Student: The target is the DNA/RNA-binding protein Alba from Nitrososphaerota.

Target sequence: MTSENSNKSNITEERNIIFIGTKPIMSYVSATLTQLSTRPSITIKARGKRITQAVDVSQMIVKRMDTVGYVISDVRISSDSLTSQDGKQRNVSNMEIDITKE

Starting nanobody: QVQLVESGGGLVQAGGSLRLSCAASGSISKFHLIGWYRQAPGKQRELVAAIFIGGKIGYADSVKGRFTLSRDNAKNTVYLQMNSLKPEDTAVYYCNVILNGDYWGQGTQVTVSS

The predicted pose of the binder on its target:
Amino acid sequence: MTSENSNKSNITEERNIIFIGTKPIMSYVSATLTQLSTRPSITIKARGKRITQAVDVSQMIVKRMDTVGYVISDVRISSDSLTSQDGKQRNVSNMEIDITKE
Amino acid sequence: QVQLVESGGGLVQAGGSLRLSCAASGSISKFHLIGWYRQAPGKQRELVAAIFIGGKIGYADSVKGRFTLSRDNAKNTVYLQMNSLKPEDTAVYYCNVILNGDYWGQGTQVTVSS
Repeated sequence: MTSENSNKSNITEERNIIFIGTKPIMSYVSATLTQLSTRPSITIKARGKRITQAVDVSQMIVKRMDTVGYVISDVRISSDSLTSQDGKQRNVSNMEIDITKE
Repeated sequence: QVQLVESGGGLVQAGGSLRLSCAASGSISKFHLIGWYRQAPGKQRELVAAIFIGGKIGYADSVKGRFTLSRDNAKNTVYLQMNSLKPEDTAVYYCNVILNGDYWGQGTQVTVSS
């Protein structure tokens, strides 16, 4: 057993989460496909205006691959309340989308 | 960038076989997904079979046991062996590769007569 294989055999503690940011949408699609190649599920997370992109990434994957068993298995939404420097409360929306190979 | 050319389609009687080929004009070694899709008249395009990065292969339930996806890395070519063909397999078959972009071939017609 090589040290590289030993490290890879212990990667079960790695998170399978993709955070949507400012990269092109195909970068997130590619990253998600890479994670799904080794994992049974992946979570796509986004905040605020990035939520639309999270939906787009998830739909590009599942619409193309539903016949081979990929589905959206859960969608979780929430809102964080943050106090800004001016003392006003601001809400930030969150979304998590799970994609699973059944 | 990358051009994909399908071949091997045609007319075949039910129960027959066809082998589709998809030749890539450039390297596809860094693929995230290589797959075959099909679109029957009046239907949406659907994934038939795919190879994921890392080598996992997935098949649609409708073709499991009848279709086999393979590739020849030296030739930059992907194959779909289609056995025990049924009239419902009639469609245009498209090759797809996801690299840093989304690349499609022009399609090849498969017609299965009863």

Tutor: However plausible they seem, all structures and binding effects here are computed, not measured.

Student: Is the L33F, K56F variant better, worse, or the same as the starting nanobody?

Tutor: Much worse, by prediction. Binder L33 originally rests against target L33 and M65, and binder K56 against target S37. The variant has no reliable placement to explain the loss, so the start remains the current lead.

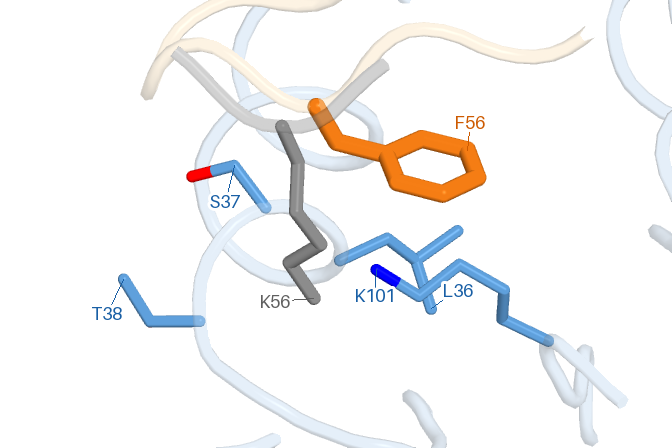
K56F near target L36, S37, T38 and K101, with the old side chain gray, the new orange and target residues blue. Dashes in these pictures mark polar contacts in a single prediction; the discussion ignores those that don't recur across predictions.

Student: How does L33F with I57T fare?

Tutor: It is predicted to fare far better, becoming the current lead. Binder F33 keeps target L33 and M65, while binder F52 replaces H32 against target L33. Position 57 makes no lasting contact either way. The larger ring may fill this hydrophobic patch better, but neither swap is isolated.

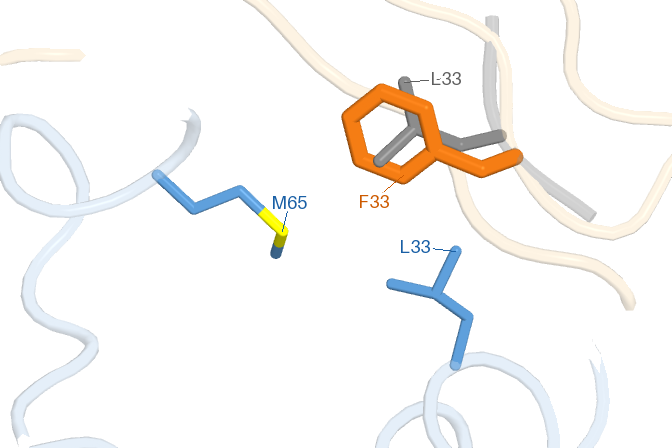
L33F beside target L33 and M65.

Student: Can F52L with I98L out-bind the current lead?

Tutor: No, it is expected to fall far short. Binder position 52 loses target L33 and Y70, though gaining L36, and position 98 also leaves target L33. New hydrogen bonds elsewhere apparently cannot replace that packing.

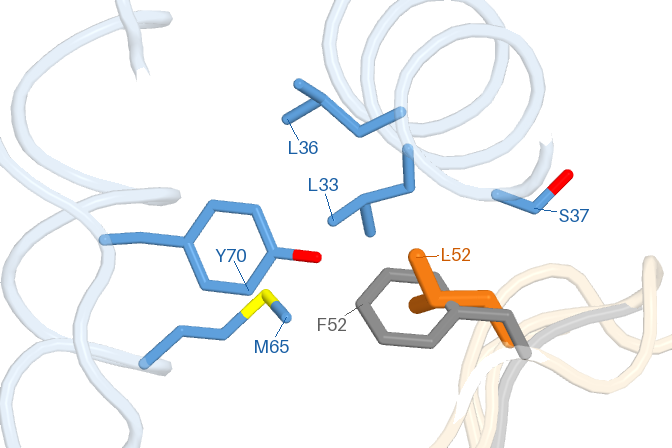
F52L among target L33, L36, S37, M65 and Y70.

Student: Is F52D with L99M better, worse, or the same?

Tutor: Worse, as modelled. The aspartate hydrogen-bonds to target Y70 but gives up target L33, S37 and M65, and the binder shifts. Its M99 backbone bonds to target S30. A charge probably suits the largely hydrophobic site around 52 poorly.

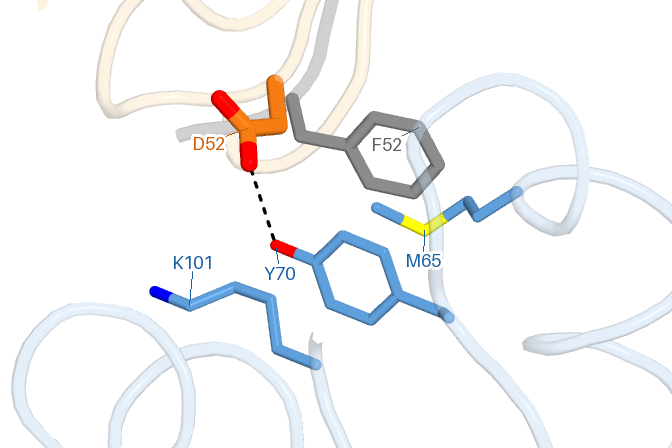
F52D near target M65, Y70 and K101, with the old binder laid onto the new pose.

Student: How do H32R and K56W fare together?

Tutor: Far worse in the prediction, with no dependable pose. In the current lead, H32 hydrogen-bonds to target T34, and K56 to target Y70 and the L36 backbone. Bulkier replacements might disturb those bonds.

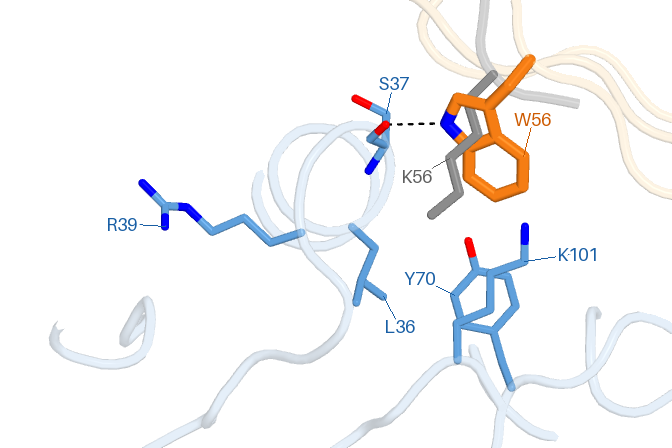
K56W near target L36, S37, Y70 and K101.

Student: Can F33S with L99I beat the current lead?

Tutor: No, its predicted binding falls well short. Serine loses the ring's contacts with target L33 and M65, and binder L47 and F52 also lose contacts. Binder I99 makes a backbone hydrogen bond to target S30, seemingly little compensation for an uncovered hydrophobic patch.

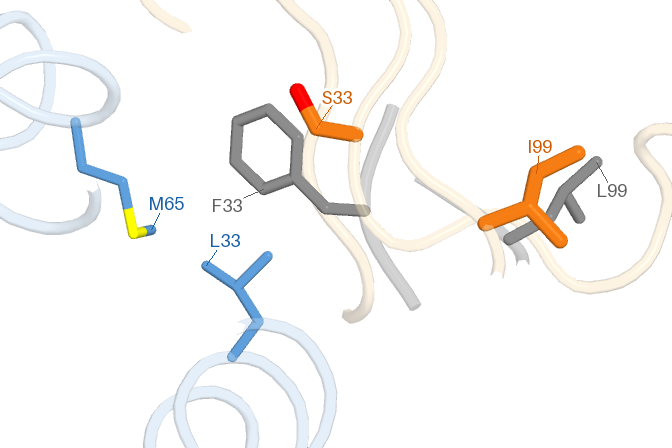
F33S and L99I, with target L33 and M65.

Student: Is F52Y with L99V better, worse, or the same?

Tutor: It is computed to be much worse, and cannot be placed confidently. Binder L99 only grazes target S30, whereas binder F52 sits among target L33, S37, M65 and Y70. An added hydroxyl may be awkward there, though the valine could also matter.

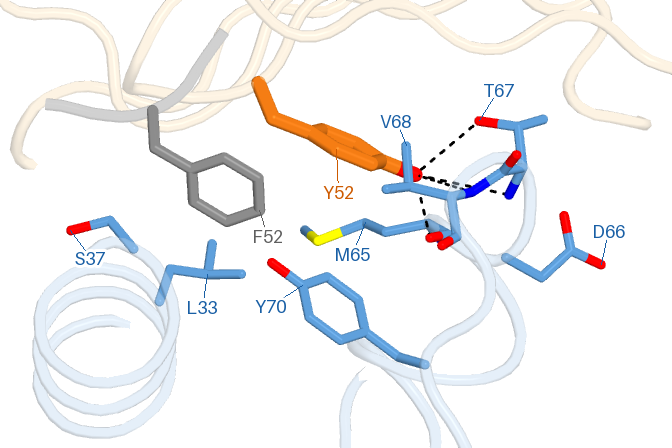
F52Y among target L33, S37, M65, V68 and Y70.

Student: How does F52W with Y59W fare?

Tutor: About equally, by prediction, so the current lead stays. Binder W52 keeps the phenylalanine's partners, and position 59 still just brushes target T67 and V68. This suggests that 52 accommodates a larger, mostly nonpolar ring.

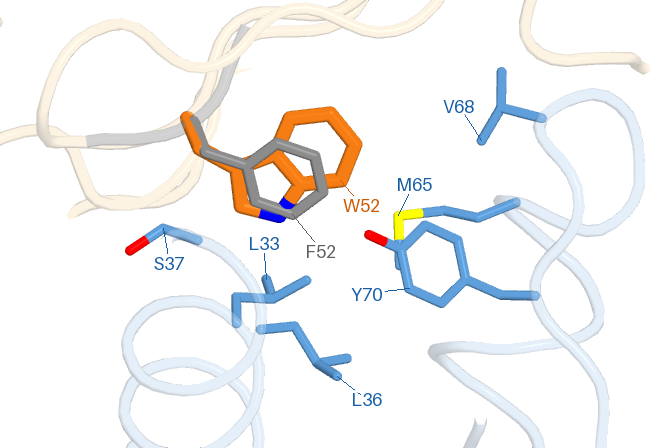
F52W among target L33, S37, M65 and Y70.

Student: Can Y59I with D102M out-bind the current lead?

Tutor: No, it is predicted to fall short. Binder D102 lies against target M26 and forms a salt bridge with target R64. Uncharged methionine instead meets target T52 in a different pose, where binder I59 skims target I77. The salt bridge may help orient the binder.

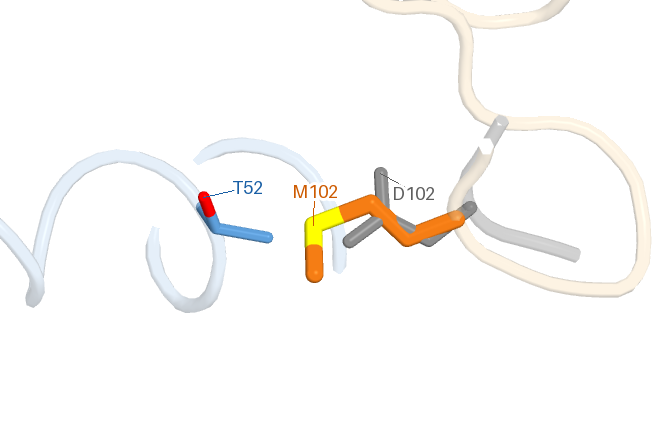
D102M near target T52, with the old binder laid onto the new pose.

Student: Is F33I with K56S better, worse, or the same?

Tutor: Far worse, as computed, with no trustworthy pose. Isoleucine may cover target L33 and M65 less well than the ring, and serine is probably too short for lysine's hydrogen bonds to target L36 and Y70.

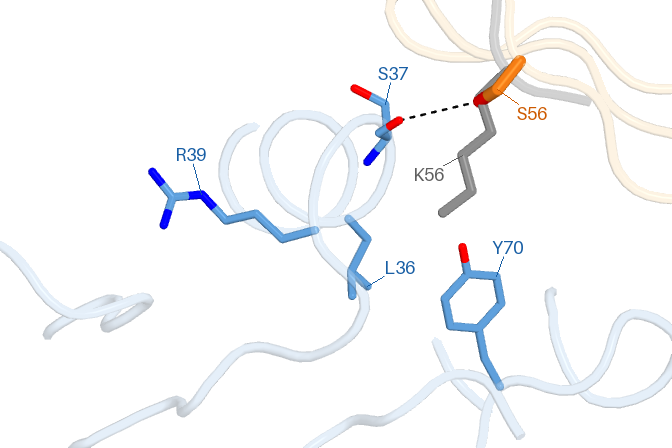
K56S near target L36, S37, R39 and Y70.

Student: How does K56F with G58V fare?

Tutor: Better in the prediction, and both swaps carry forward. Binder F56 gives up lysine's hydrogen bonds but lies against target S37 and K101. Binder V58 presses on target V68, which glycine scarcely reaches. Extra nonpolar contact plausibly helps, as might removing a positive charge near target K101. K56F also appears in the unfavorable first step, without T57 and V58, so its surroundings seem to matter.

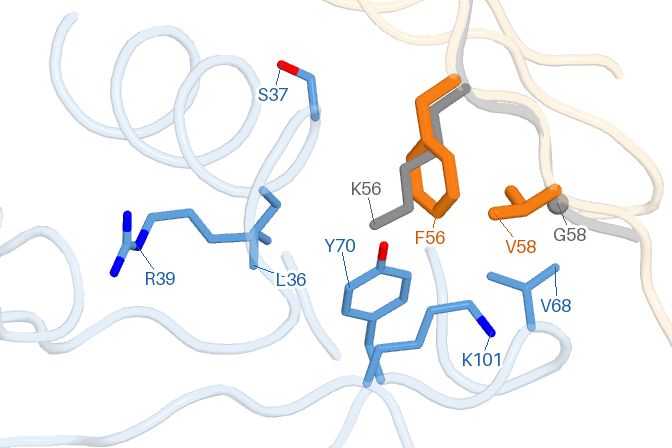
K56F and G58V near target S37, V68, Y70 and K101.

Student: Can I28T with N100E out-bind the current lead?

Tutor: Yes, it is predicted to, and it becomes the current lead. Position 28 has no stable target contact before or after, and binder E100 gains only a glancing touch on target M26. The contacts do not explain this gain.

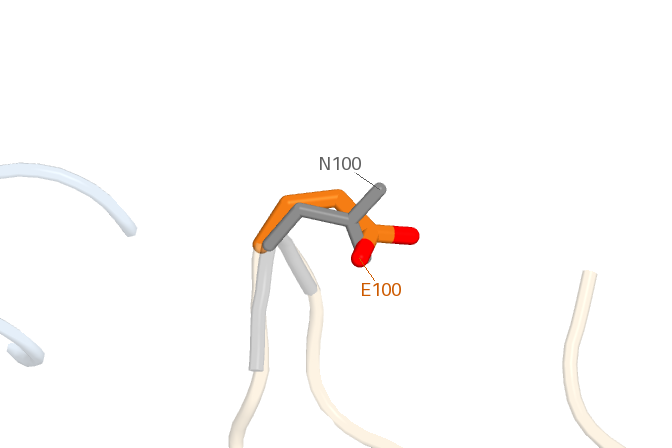
N100E, with no target residue close enough to draw.

Student: Is I53F with V58A better, worse, or the same?

Tutor: Worse, by prediction. Position 53 trades packing against target T34 for a backbone hydrogen bond to target S37. Alanine at 58 keeps target V68 but loses K101, and binder I98 leaves target L33. Thinner packing is a likely cause.

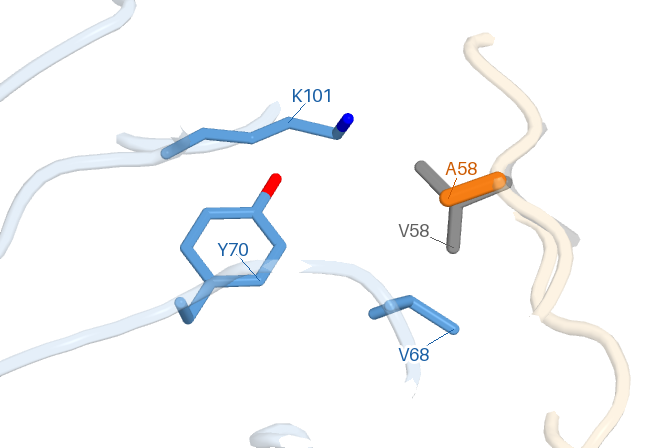
V58A near target V68, Y70 and K101.

Student: How does F52V with Y59R fare?

Tutor: Much worse, as modelled. Binder F52 spans target L33, L36, S37, M65 and Y70, while valine reaches only target S30 and L33. The pose shifts, binder H32 loses its hydrogen bond, and R59 hardly meets the target. Valine is presumably too small for this site.

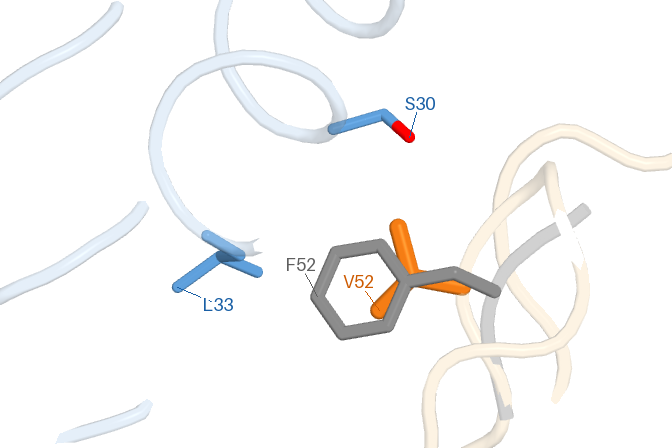
F52V near target S30 and L33, with the old binder laid onto the new pose.

Student: Can F33Y with G101D beat the current lead?

Tutor: No, its expected binding falls far short. Tyrosine keeps target L33 and M65, position 101 still grazes target M26, and binder E46 loses target T67. These contacts hardly explain so large a drop; polar groups beside hydrophobic residues, or losing glycine's flexibility, might.

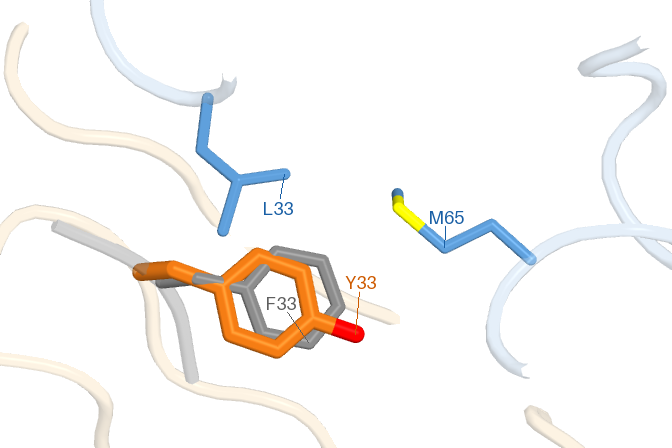
F33Y beside target L33 and M65.

Student: Is F33T with I98L better, worse, or the same?

Tutor: Far worse, by prediction, and no convincing pose emerges. In the current lead, F33 covers target L33 and M65, and I98 covers target M26 and L33. Shrinking one and reshaping the other may loosen that shared patch.

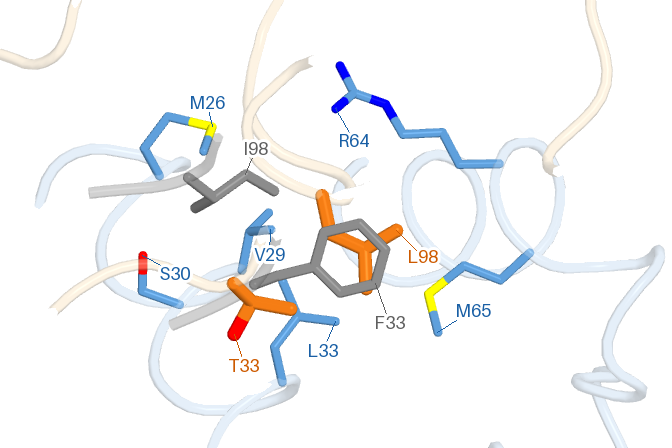
I98L and F33T near target M26, L33 and M65, with the variant laid onto the earlier design's pose.

Student: How does F52L with F56K fare?

Tutor: It is computed to fare much worse. Lysine regains its hydrogen bonds to target L36 and Y70, but leucine retains only target S37, and binder I98 loses target L33. Again, polar bonds seem a poor substitute for aromatic packing.

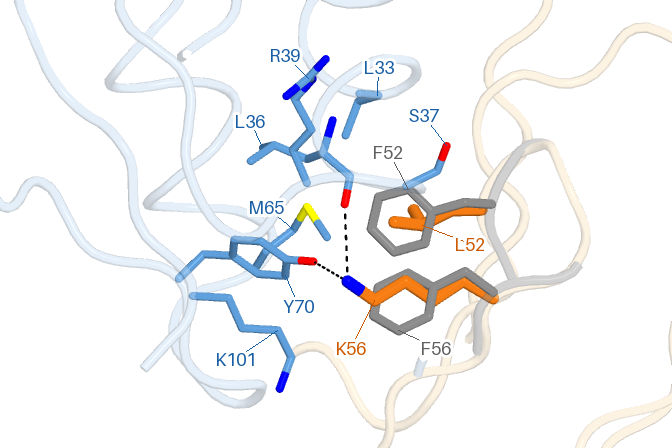
F52L and F56K near target L33, L36, S37, M65 and Y70.

Student: Which design comes out best overall?

Tutor: The one carrying I28T, L33F, K56F, I57T, G58V and N100E. It is predicted to bind far better than the start, with a confidently modelled interface.

Final sequence: QVQLVESGGGLVQAGGSLRLSCAASGSTSKFHFIGWYRQAPGKQRELVAAIFIGGFTVYADSVKGRFTLSRDNAKNTVYLQMNSLKPEDTAVYYCNVILEGDYWGQGTQVTVSS

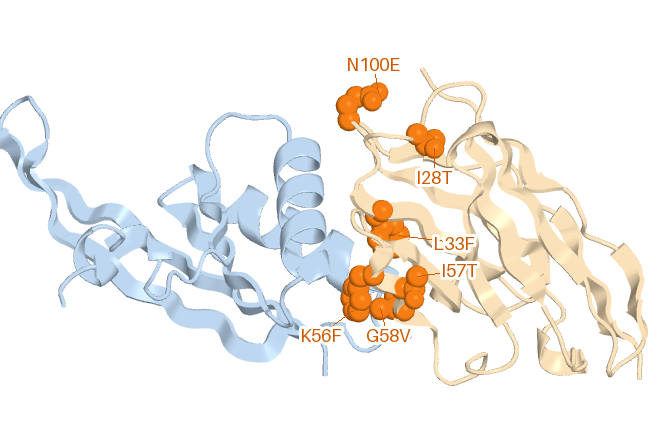
The final complex, with the target pale blue, the binder pale orange and side chains that differ from the start as orange spheres.

Student: What does this target want from a binder?

Tutor: The predictions favor hydrophobic cover over the target's helical L33 and M65, from binder F33 and F52, supported by L47 and I98. Tryptophan also appears tolerated at 52. Binder F56 and V58 together extend that cover toward target V68 and K101, while binder I53 meets target T34. The favored designs also keep two polar side-chain links: binder H32 to target T34, and binder D102 to target R64.

Since the swaps come in pairs, single-position lessons are inferences. Still, the predictions argue against smaller or more polar side chains at 33 and 52, even tyrosine, against removing the acid at 102, and against trading central hydrophobic packing for scattered hydrogen bonds.